Target, an abasic site processing protein from the Bacteroidota/Chlorobiota group: MCGRYAVIRTARDHATEQLFKNLSNADAAFEGIPKYNAAPMQFLPVIAVRNNELRADTMQWWLIPHGSKDGKPLKGKDGTPLKTFNAKAETLDTSRLYAPYFRSSRCLIPADAFYEWKVLNDEPPLPSGKPPKQPMAIRMKDGTSFMFAGLFSIWKGEEGKEVPSFTIITTEPNKLMATIHRRMPVILDEKSYDAWLDRENKDTDSLMRLCAPYPEKNMEAYPVSKNVNNSKNDGPECLEKIQ

Starting minibinder: MDKLGELFEKYYKINSKKEKSEGEIKELKKLEKEIFEIIKNVGKEFGIDIENQLFVFDYILENAVFDYRKYGELENKSGEEILREVFKEFFEDD

The two are predicted to dock like this:
Amino acid sequence: MCGRYAVIRTARDHATEQLFKNLSNADAAFEGIPKYNAAPMQFLPVIAVRNNELRADTMQWWLIPHGSKDGKPLKGKDGTPLKTFNAKAETLDTSRLYAPYFRSSRCLIPADAFYEWKVLNDEPPLPSGKPPKQPMAIRMKDGTSFMFAGLFSIWKGEEGKEVPSFTIITTEPNKLMATIHRRMPVILDEKSYDAWLDRENKDTDSLMRLCAPYPEKNMEAYPVSKNVNNSKNDGPECLEKIQ
Amino acid sequence: MDKLGELFEKYYKINSKKEKSEGEIKELKKLEKEIFEIIKNVGKEFGIDIENQLFVFDYILENAVFDYRKYGELENKSGEEILREVFKEFFEDD
């Protein structure tokens, strides 16, 4: 699963970009940015078309489906929450959970890096018997921001209560990511933003083709300290390369 | 013999069709009932009771079938081994 990322550039840093020129509410949605170590259940900036308006909002990174009774994560009998912060691209059109959102509730999630934990199978196991893991930061070589492809839900309760939430779509790894993890987040090219965000676009075959792995030639990955392991560590040191 | 892996393959072949005959719909429902009992029993090992939680069953099944077809033969894993990994992935804290 893809469960950590950084969103560092603010609405002001994006202000000259074509997407942000027509984007309402960006200053409010990005108020809590930078976040160097964003984790599931946190509220984070999301870009979507809502009520025919291209807008930014903060949404919970754990999708809450419309059928939820209380606006909280789906739970098993023991109360353990079912993880709905990633959705597999390959099954979006048939998923009983995600297909409704894939058809009409697509979004972009701004990011500057993401993290994955590389399993070190060639090293001695930890005392727990588990293999050691190396946290890796993944970002664009040129330092530019990018957009994850996502799905969003606006859960509505009594008395006007709303819980906005999202999930990040994942796909097969590109050649870089294949050395680190068996999944990667879907990253969209800028030319695809309009087709992805258009709630009236029902061409699911073309939309699924947009969920292909992002080309590795523009990406880099490097080891970072284990400080990132604790999501309460939210400083720029989370992205510092180690040797 | 990998019984659950065979059920996942049969399920995938029918479920992935855009149009299904009445006989295929019946077979799919029969497969789902058989798979449900297995997923329910494995879920108990993780403290998860999927009874009356059809979205949990659907979500686990979807991910288990995908992972079995993608990684089962490559990693020499049975359907049941894949299913346990899916429960770990979606219900255990990191």
């Amino acid at each position: 699963m893809c469960g950590r990322y950084a969103v560092i550039r603010t609405a002001r840093d994006h202000a000259t970009e074509q997407l942000f020129k027509n984007l309402s509410n960006a200053d409010a949605a990005f108020e809590g940015i930078p976040k160097y170590n964003a984790a599931p259940m946190q509220f984070l900036p999301v870009i979507a078309v809502r009520n025919n308006e291209l807008r930014a909002d903060t949404m919970q990174w754990w999708l809450i489906p419309h059928g939820s009774k209380d606006g909280k994560p789906l739970k098993g009998k023991d109360g353990t929450p079912l993880k709905t912060f990633n959705a597999k691209a390959e099954t979006l059109d048939t998923s009983r959970l995600y297909a409704p959102y894939f058809r009409s509730s697509r979004c972009l999630i701004p990011a500057d890096a993401f993290y994955e934990w590389k399993v070190l199978n060639d090293e001695p196991p930890l005392p727990s018997g588990k293999p050691p893991k190396q946290p890796m930061a993944i970002r664009m070589k040129d330092g530019t921001s990018f957009m994850f492809a996502g799905l969003f839900s606006i859960w509505k309760g009594e008395e006007g209560k709303e819980v906005p939430s999202f999930t990040i779509i994942t796909t097969e790894p590109n050649k870089l990511m294949a050395t680190i993890h068996r999944r990667m987040p879907v990253i969209l090219d800028e030319k695809s933003y309009d087709a992805w965000l258009d709630r009236e676009n029902k061409d699911t075959d073309s939309l699924m083709r947009l969920c292909a792995p992002y080309p590795e030639k523009n990406m880099e990955a490097y080891p970072v300290s284990k400080n990132v392991n604790n999501s309460k560590n939210d400083g720029p040191e989370c992205l510092e390369k180690i040797q | 013999m990998d019984k659950l892996g065979e059920l996942f393959e049969k399920y995938y072949k029918i479920n992935s069709k855009k149009e299904k005959s009445e006989g295929e719909i019946k077979e799919l429902k029969k497969l789902e009932k058989e798979i449900f009992e297995i997923i329910k029993n494995v879920g108990k090992e993780f403290g998860i009771d999927i009874e009356n939680q059809l979205f949990v069953f659907d979500y686990i099944l979807e991910n288990a079938v995908f992972d079995y077809r993608k990684y089962g033969e490559l990693e020499n894993k049975s359907g049941e081994e894949i299913l346990r990994e899916v429960f770990k992935e979606f219900f255990e804290d990191d």

The site consisted mostly of target loops, including L74 to T84, the stretch from E90 to L97, and M1, E172 and R182. In the starting design, binder helix 3 lay across it, with Y59 among target L82, T84, L97 and Y98, and D58 and D67 paired with basic side chains. Binder helix 4 met target M1 and T80 to K83. All structures and binding outcomes described here came from computation, and none from experiment.

The first variant, F55L in binder helix 3, was predicted to bind better than the starting design. Phenylalanine had only grazed target L74, whereas leucine settled against it. Binder D49 also gained a backbone hydrogen bond with target K77, and binder V56 reached target L82, although binder Y59 left target T84. The smaller, branched side chain probably fitted this hydrophobic patch more closely. The variant became the current lead.

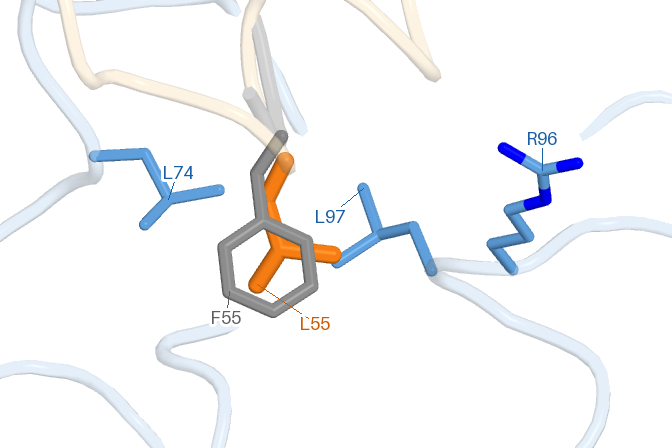
F55L near target L74, R96 and L97, with the old side chain gray, the new one orange and target residues blue. In every panel, a dashed line is a polar contact in that particular model; the description keeps to bonds found in a majority of the models.

With I48R, in the loop before binder helix 3, predicted affinity decreased. Arginine retained the contact that isoleucine had made with target T80 and added a salt bridge to target D78. The contacts did not explain the decline, though an exposed ion pair may barely repay the cost of ordering a long side chain.

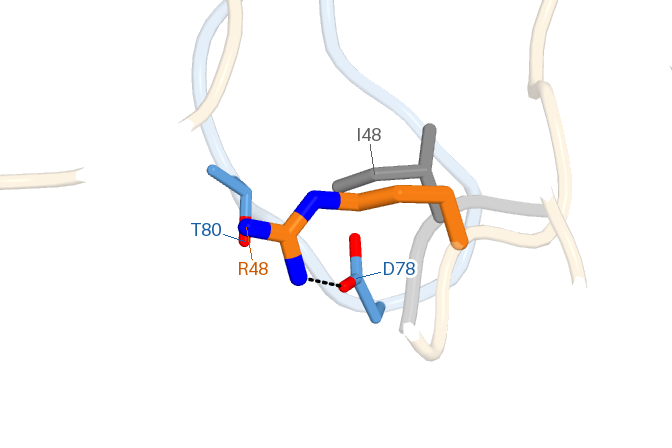
I48R with target D78 and T80.

F66Y, in binder helix 3, left predicted binding essentially unchanged. The ring still rested against target K88 and E90, and tyrosine added hydrogen bonds to target E90 and R183. These may simply have replaced bonds to water. The current lead kept phenylalanine.

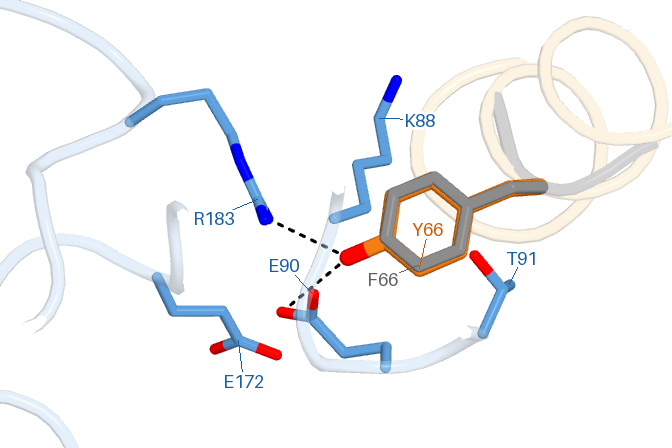
F66Y among target K88, E90, T91, E172 and R183.

The combination of Q53V, I60Y and F66Y was strongly disfavored by the calculation. In the current lead, binder loop residue Q53 touched target G76, and I60 in helix 3 lay at the edge of target L82. The variant could not be placed reliably, so its contacts were unknown. Since F66Y alone had been neutral, the cause probably involved one or both of the other mutations.

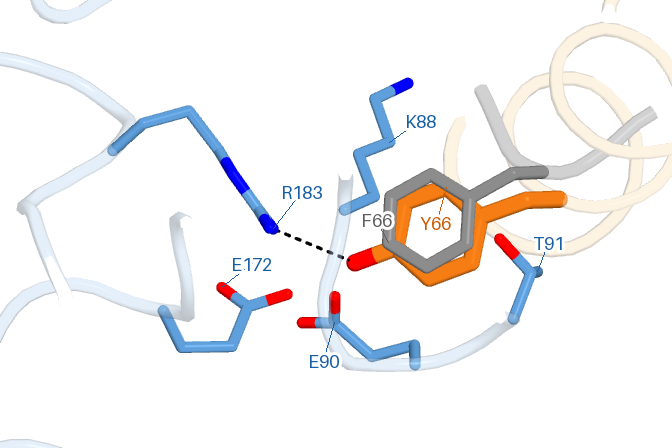
F66Y from the triple variant, with target K88, E90, T91, E172 and R183.

On its own, Q53M greatly reduced predicted binding. Methionine did not maintain glutamine's contact with target G76, and binder I48 and D49 came away from target T80 and K77. A new salt bridge between binder E51 and target K69 did not compensate. Glutamine may have helped to seat the binder loop against this stretch of the target.

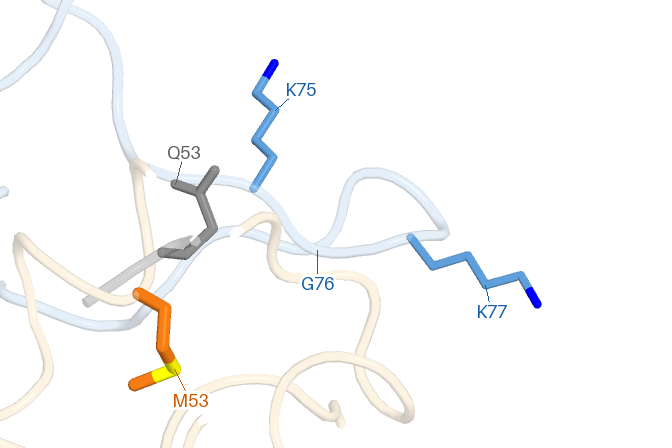
Q53M beside target K75, G76 and K77.

Reversing a charge in binder helix 3 with E62R made the design underperform badly in silico. Glutamate had accepted hydrogen bonds from target T91 and S95. Arginine bonded to target T94 instead and brought its positive charge close to target R96, while binder Y59 lost its hydrogen bond to target Y98. A pair of hydroxyls beside an arginine appeared to suit an acidic partner much better.

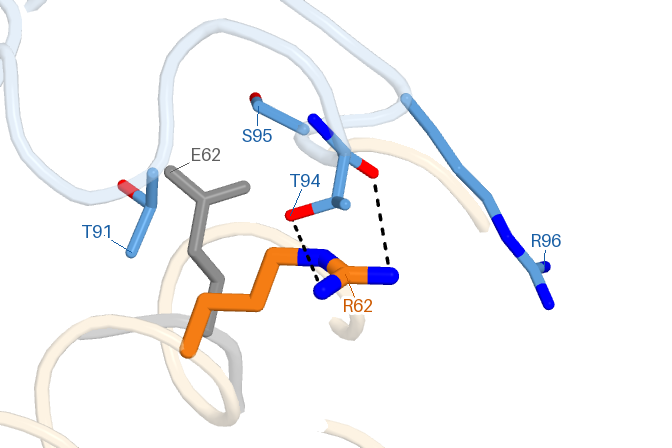
E62R with target T91, T94, S95 and R96.

A variant carrying Y71L, F90W and E92Q was predicted to bind far worse. Leucine at the end of binder helix 3 gave up tyrosine's contact with target R182. Tryptophan in helix 4 extended from target M1 to K83 and N86, and binder positions 90 and 92 both kept their backbone bonds to target K83. Elsewhere, binder Y59 lost hydrogen bonds to target N86 and Y98, and binder D67 lost its salt bridge to target R182. The decline could not be assigned to any one mutation.

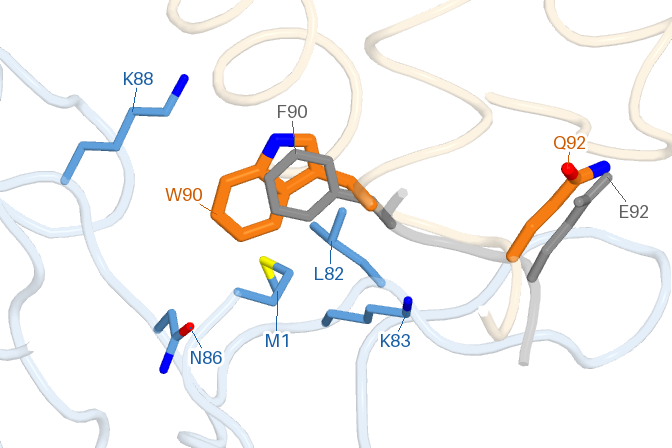
F90W and E92Q near target M1, L82, K83, N86 and K88.

Predicted affinity stayed about the same after N63Q in binder helix 3. Both amides hydrogen-bonded to target K88, suggesting that the site could accommodate either length. The bond between binder Y59 and target Y98 disappeared here too, so its loss was not necessarily costly. Asparagine was retained.

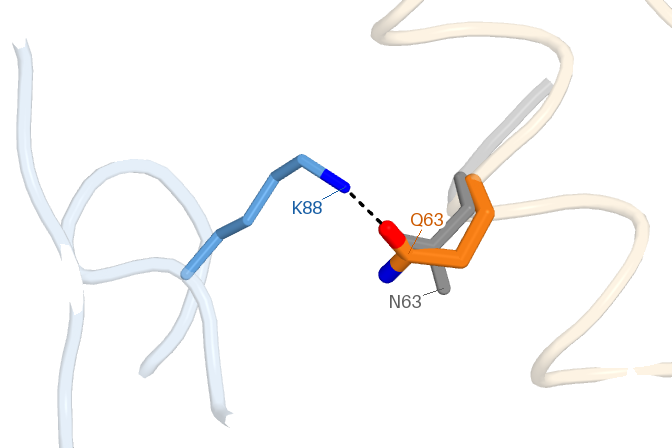
N63Q facing target K88.

E89Y, in binder helix 4, sharply lowered predicted affinity. Glutamate had touched target M1, formed a backbone hydrogen bond to target K83 and paired with target R182. Tyrosine stayed against M1 and bonded to its backbone, but abandoned the other partners. Binder E75 engaged R182 as binder D67 released it. An acidic side chain seemed better matched to this basic region than a bulky neutral ring.

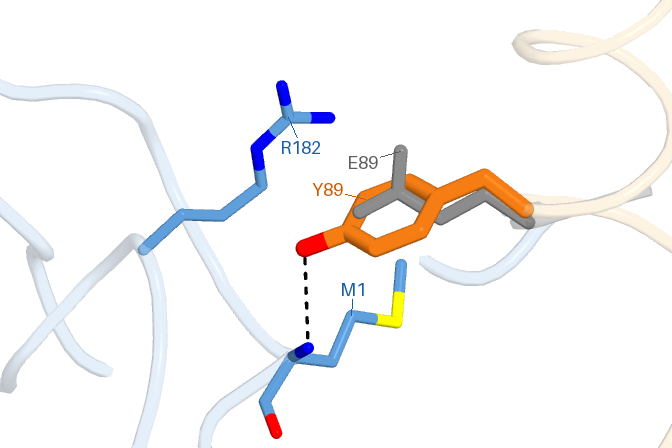
E89Y with target M1 and R182.

The calculation heavily disfavored N52L, L55H and F91L together. Binder loop position 52 lost its faint contact with target K77, and histidine at 55 only brushed target L74. In helix 4, F91 had covered target T80, P81 and L82, but leucine reached only L82. Binder I48 and D49 also lost contacts with the target loop. Thinner hydrophobic packing was a plausible cause, although the mutations were not separated.

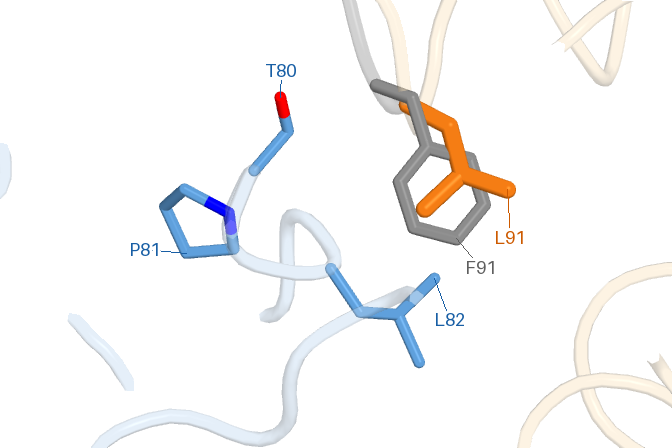
F91L against target T80, P81 and L82.

For I48E, predicted binding was much reduced. Glutamate failed to hold isoleucine's place against target T80 and the whole binder shifted, breaking the backbone bond from binder D49 to target K77 and the contact of binder E62 with target T91. Repulsion from target D78 may have contributed. However, both charges had now fared worse than isoleucine, which suggested a preference for a nonpolar side chain.

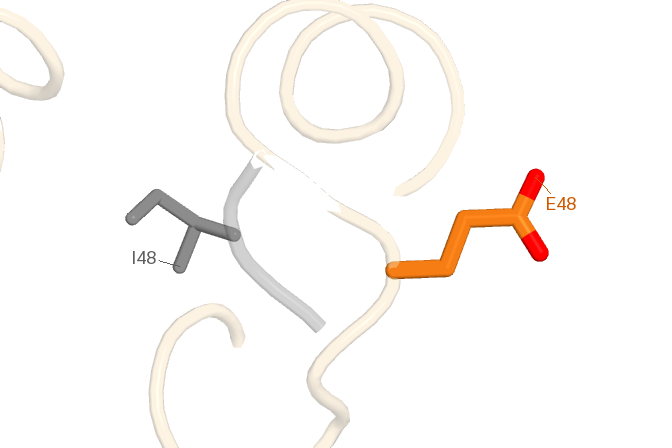
I48E, with the old binder laid onto the new pose and no target residue close enough to be drawn.

Combining N15D, L55I and F91H gave a variant that underperformed by a wide margin in silico. Position 15, in binder helix 1, exchanged a marginal contact with target R96 for one with T94, while isoleucine at 55 touched both target L74 and L97. Histidine at 91 hydrogen-bonded to target D78 but left the T80 to L82 surface, and binder I48 and D49 again loosened. The lost packing at 91 was a likely contributor, though it was not isolated.

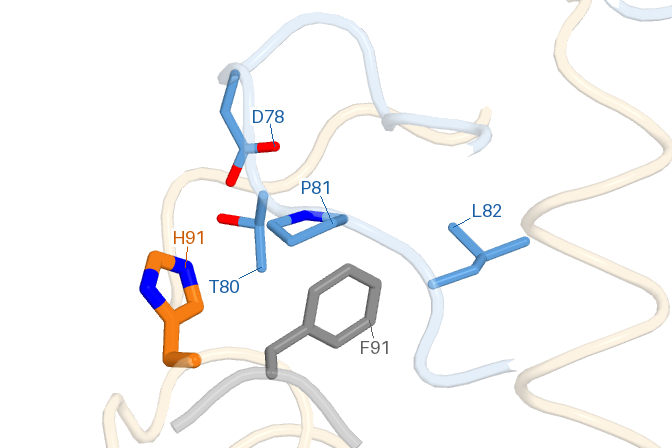
F91H near target D78, T80, P81 and L82.

N52L, Q53M and D58E together produced a large drop in predicted affinity. Leucine at 52 reached target L74, and glutamate at 58 in helix 3 preserved aspartate's salt bridge to target R96. Methionine at 53 again lost target G76, and the binder moved, separating its E32 from target R96 and its I48 from target T80. Q53M had been very unfavorable alone, so little could be inferred about the other two mutations.

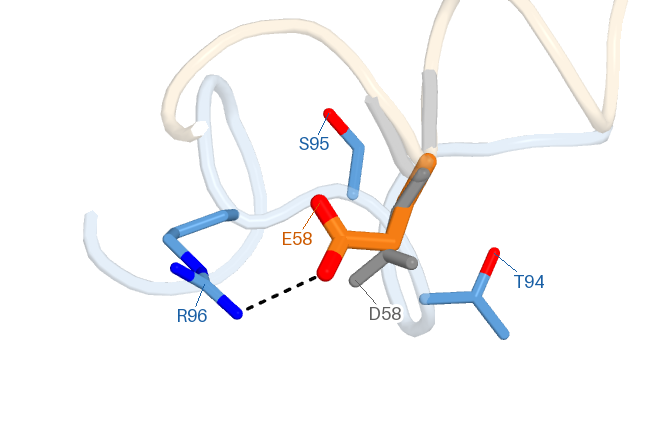
D58E with target T94, S95 and R96, the old binder laid onto the new pose.

The variant with Y11F, L55K and F91Y was also predicted to bind much worse. Position 11 in binder helix 1 remained at the margin of target R96, lysine at 55 still lay against target L74, and tyrosine at 91 still covered target T80 to L82. Binder E62 lost its hold on target T91. These modest changes did not readily explain the result, though a charge beside a hydrophobic patch may have been costly.

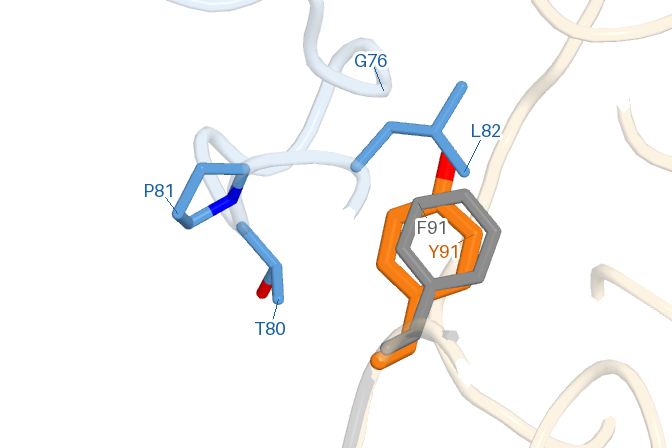
F91Y with target G76, T80, P81 and L82.

With N15F, L54P and F90Y, predicted binding improved. Phenylalanine at 15 rested against target T94, whereas asparagine had only skirted target R96. Position 54 made no lasting contact before or after, but proline is often well accommodated at the start of a helix. Tyrosine at 90 kept target M1 and the backbone bond to K83, and added contact with L82 and a hydrogen bond to K88. Binder L55 and Y59 also reached target P65 and T84, respectively. No mutation could be credited individually, and all three joined F55L in the current lead.

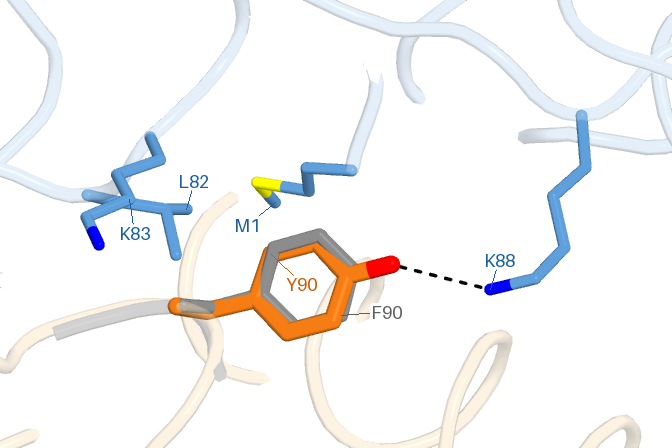
F90Y among target M1, L82, K83 and K88.

Applied to this new lead, F91N was strongly disfavored by the calculation. Asparagine only skimmed target D78 and T80, leaving the surface that phenylalanine had covered. Binder I48 lost target T80, and binder D49 lost its backbone bonds to target K77 and D78, though it gained a salt bridge to K77. This single mutation supported the inference that the ring at 91 helped to hold the target loop against the binder.

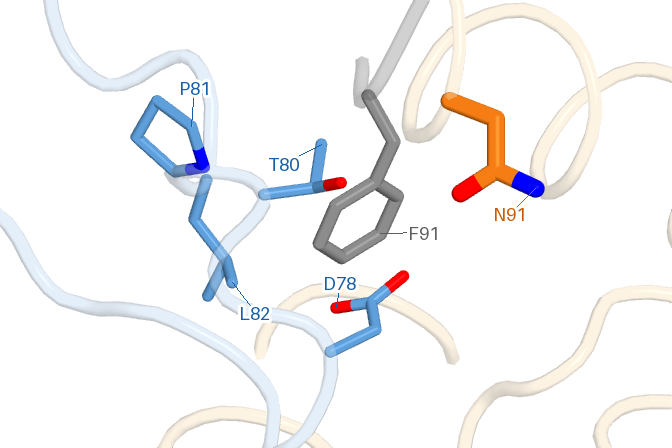
F91N beside target D78, T80, P81 and L82.

Predicted affinity fell steeply with L28I, D58F and E62L. Position 28 in binder helix 2 lost a slight contact with target R96. Phenylalanine at 58 stayed against R96 without the salt bridge, and leucine at 62 stayed against target T91 and S95 without the hydrogen bonds. Shape alone was apparently insufficient in this polar region, although the individual effects were unresolved.

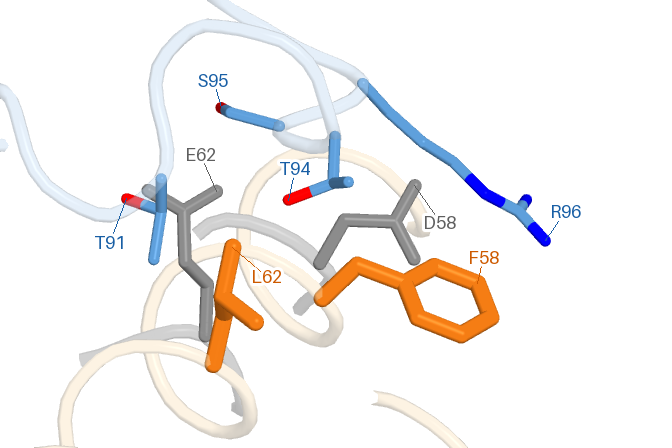
E62L and D58F with target T91, T94, S95 and R96.

F66A markedly underperformed the current lead in silico. Removing the ring abolished the packing against target K88 and E90, leaving alanine just within reach of target T91. Binder K70 also came close to the like charge of target R183. Given that tyrosine had been tolerated, the position probably needed a broad surface to lie against the aliphatic parts of the target side chains.

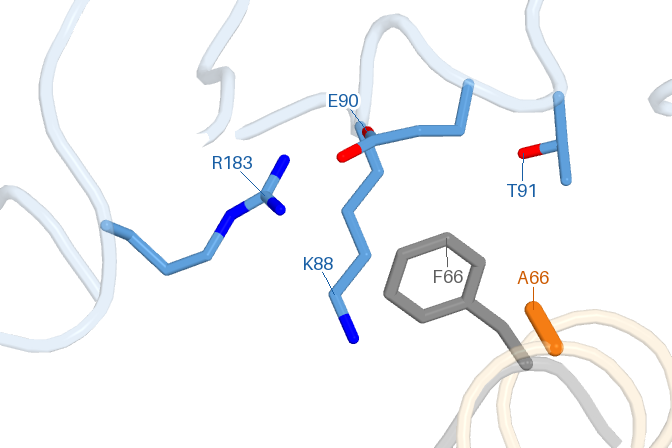
F66A with target K88, E90, T91 and R183.

The best design overall carried N15F, L54P, F55L and F90Y. It was predicted to bind far better than the starting design, and its interface was modelled with confidence.

Final sequence: MDKLGELFEKYYKIFSKKEKSEGEIKELKKLEKEIFEIIKNVGKEFGIDIENQPLVFDYILENAVFDYRKYGELENKSGEEILREVFKEYFEDD

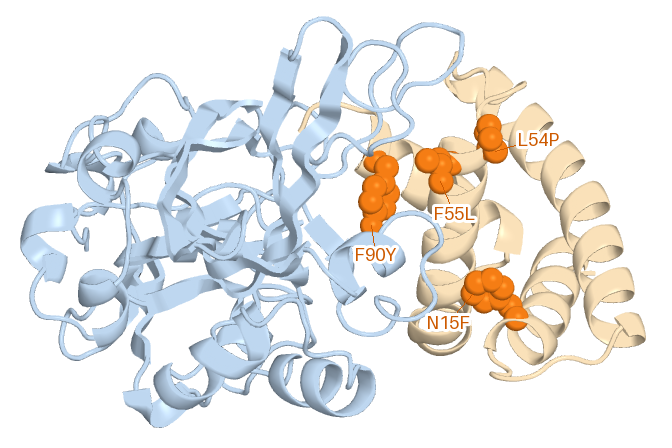
The final complex, with the target pale blue, the binder pale orange and side chains that differ from the start as orange spheres.

Taken together, the predictions favored hydrophobic cover for the target loop from L74 to L82, provided by binder I48, L55 and F91, with Q53 holding contact at target G76. They also favored an aromatic ring at binder position 66, acidic side chains at 62 and 89, and either amide at 63 facing target K88. Binder F15, P54 and Y90 were favored as a set. Binder Y59, the salt bridges from D58 to target R96 and from D67 to target K88, and the backbone bonds to target K83 completed the modelled interface, but were not tested in isolation. The calculations argued against a charge at binder position 48, methionine at 53, arginine at 62, tyrosine at 89 and small side chains at 66 or 91, and an added hydrogen bond or salt bridge did not by itself assure better predicted binding.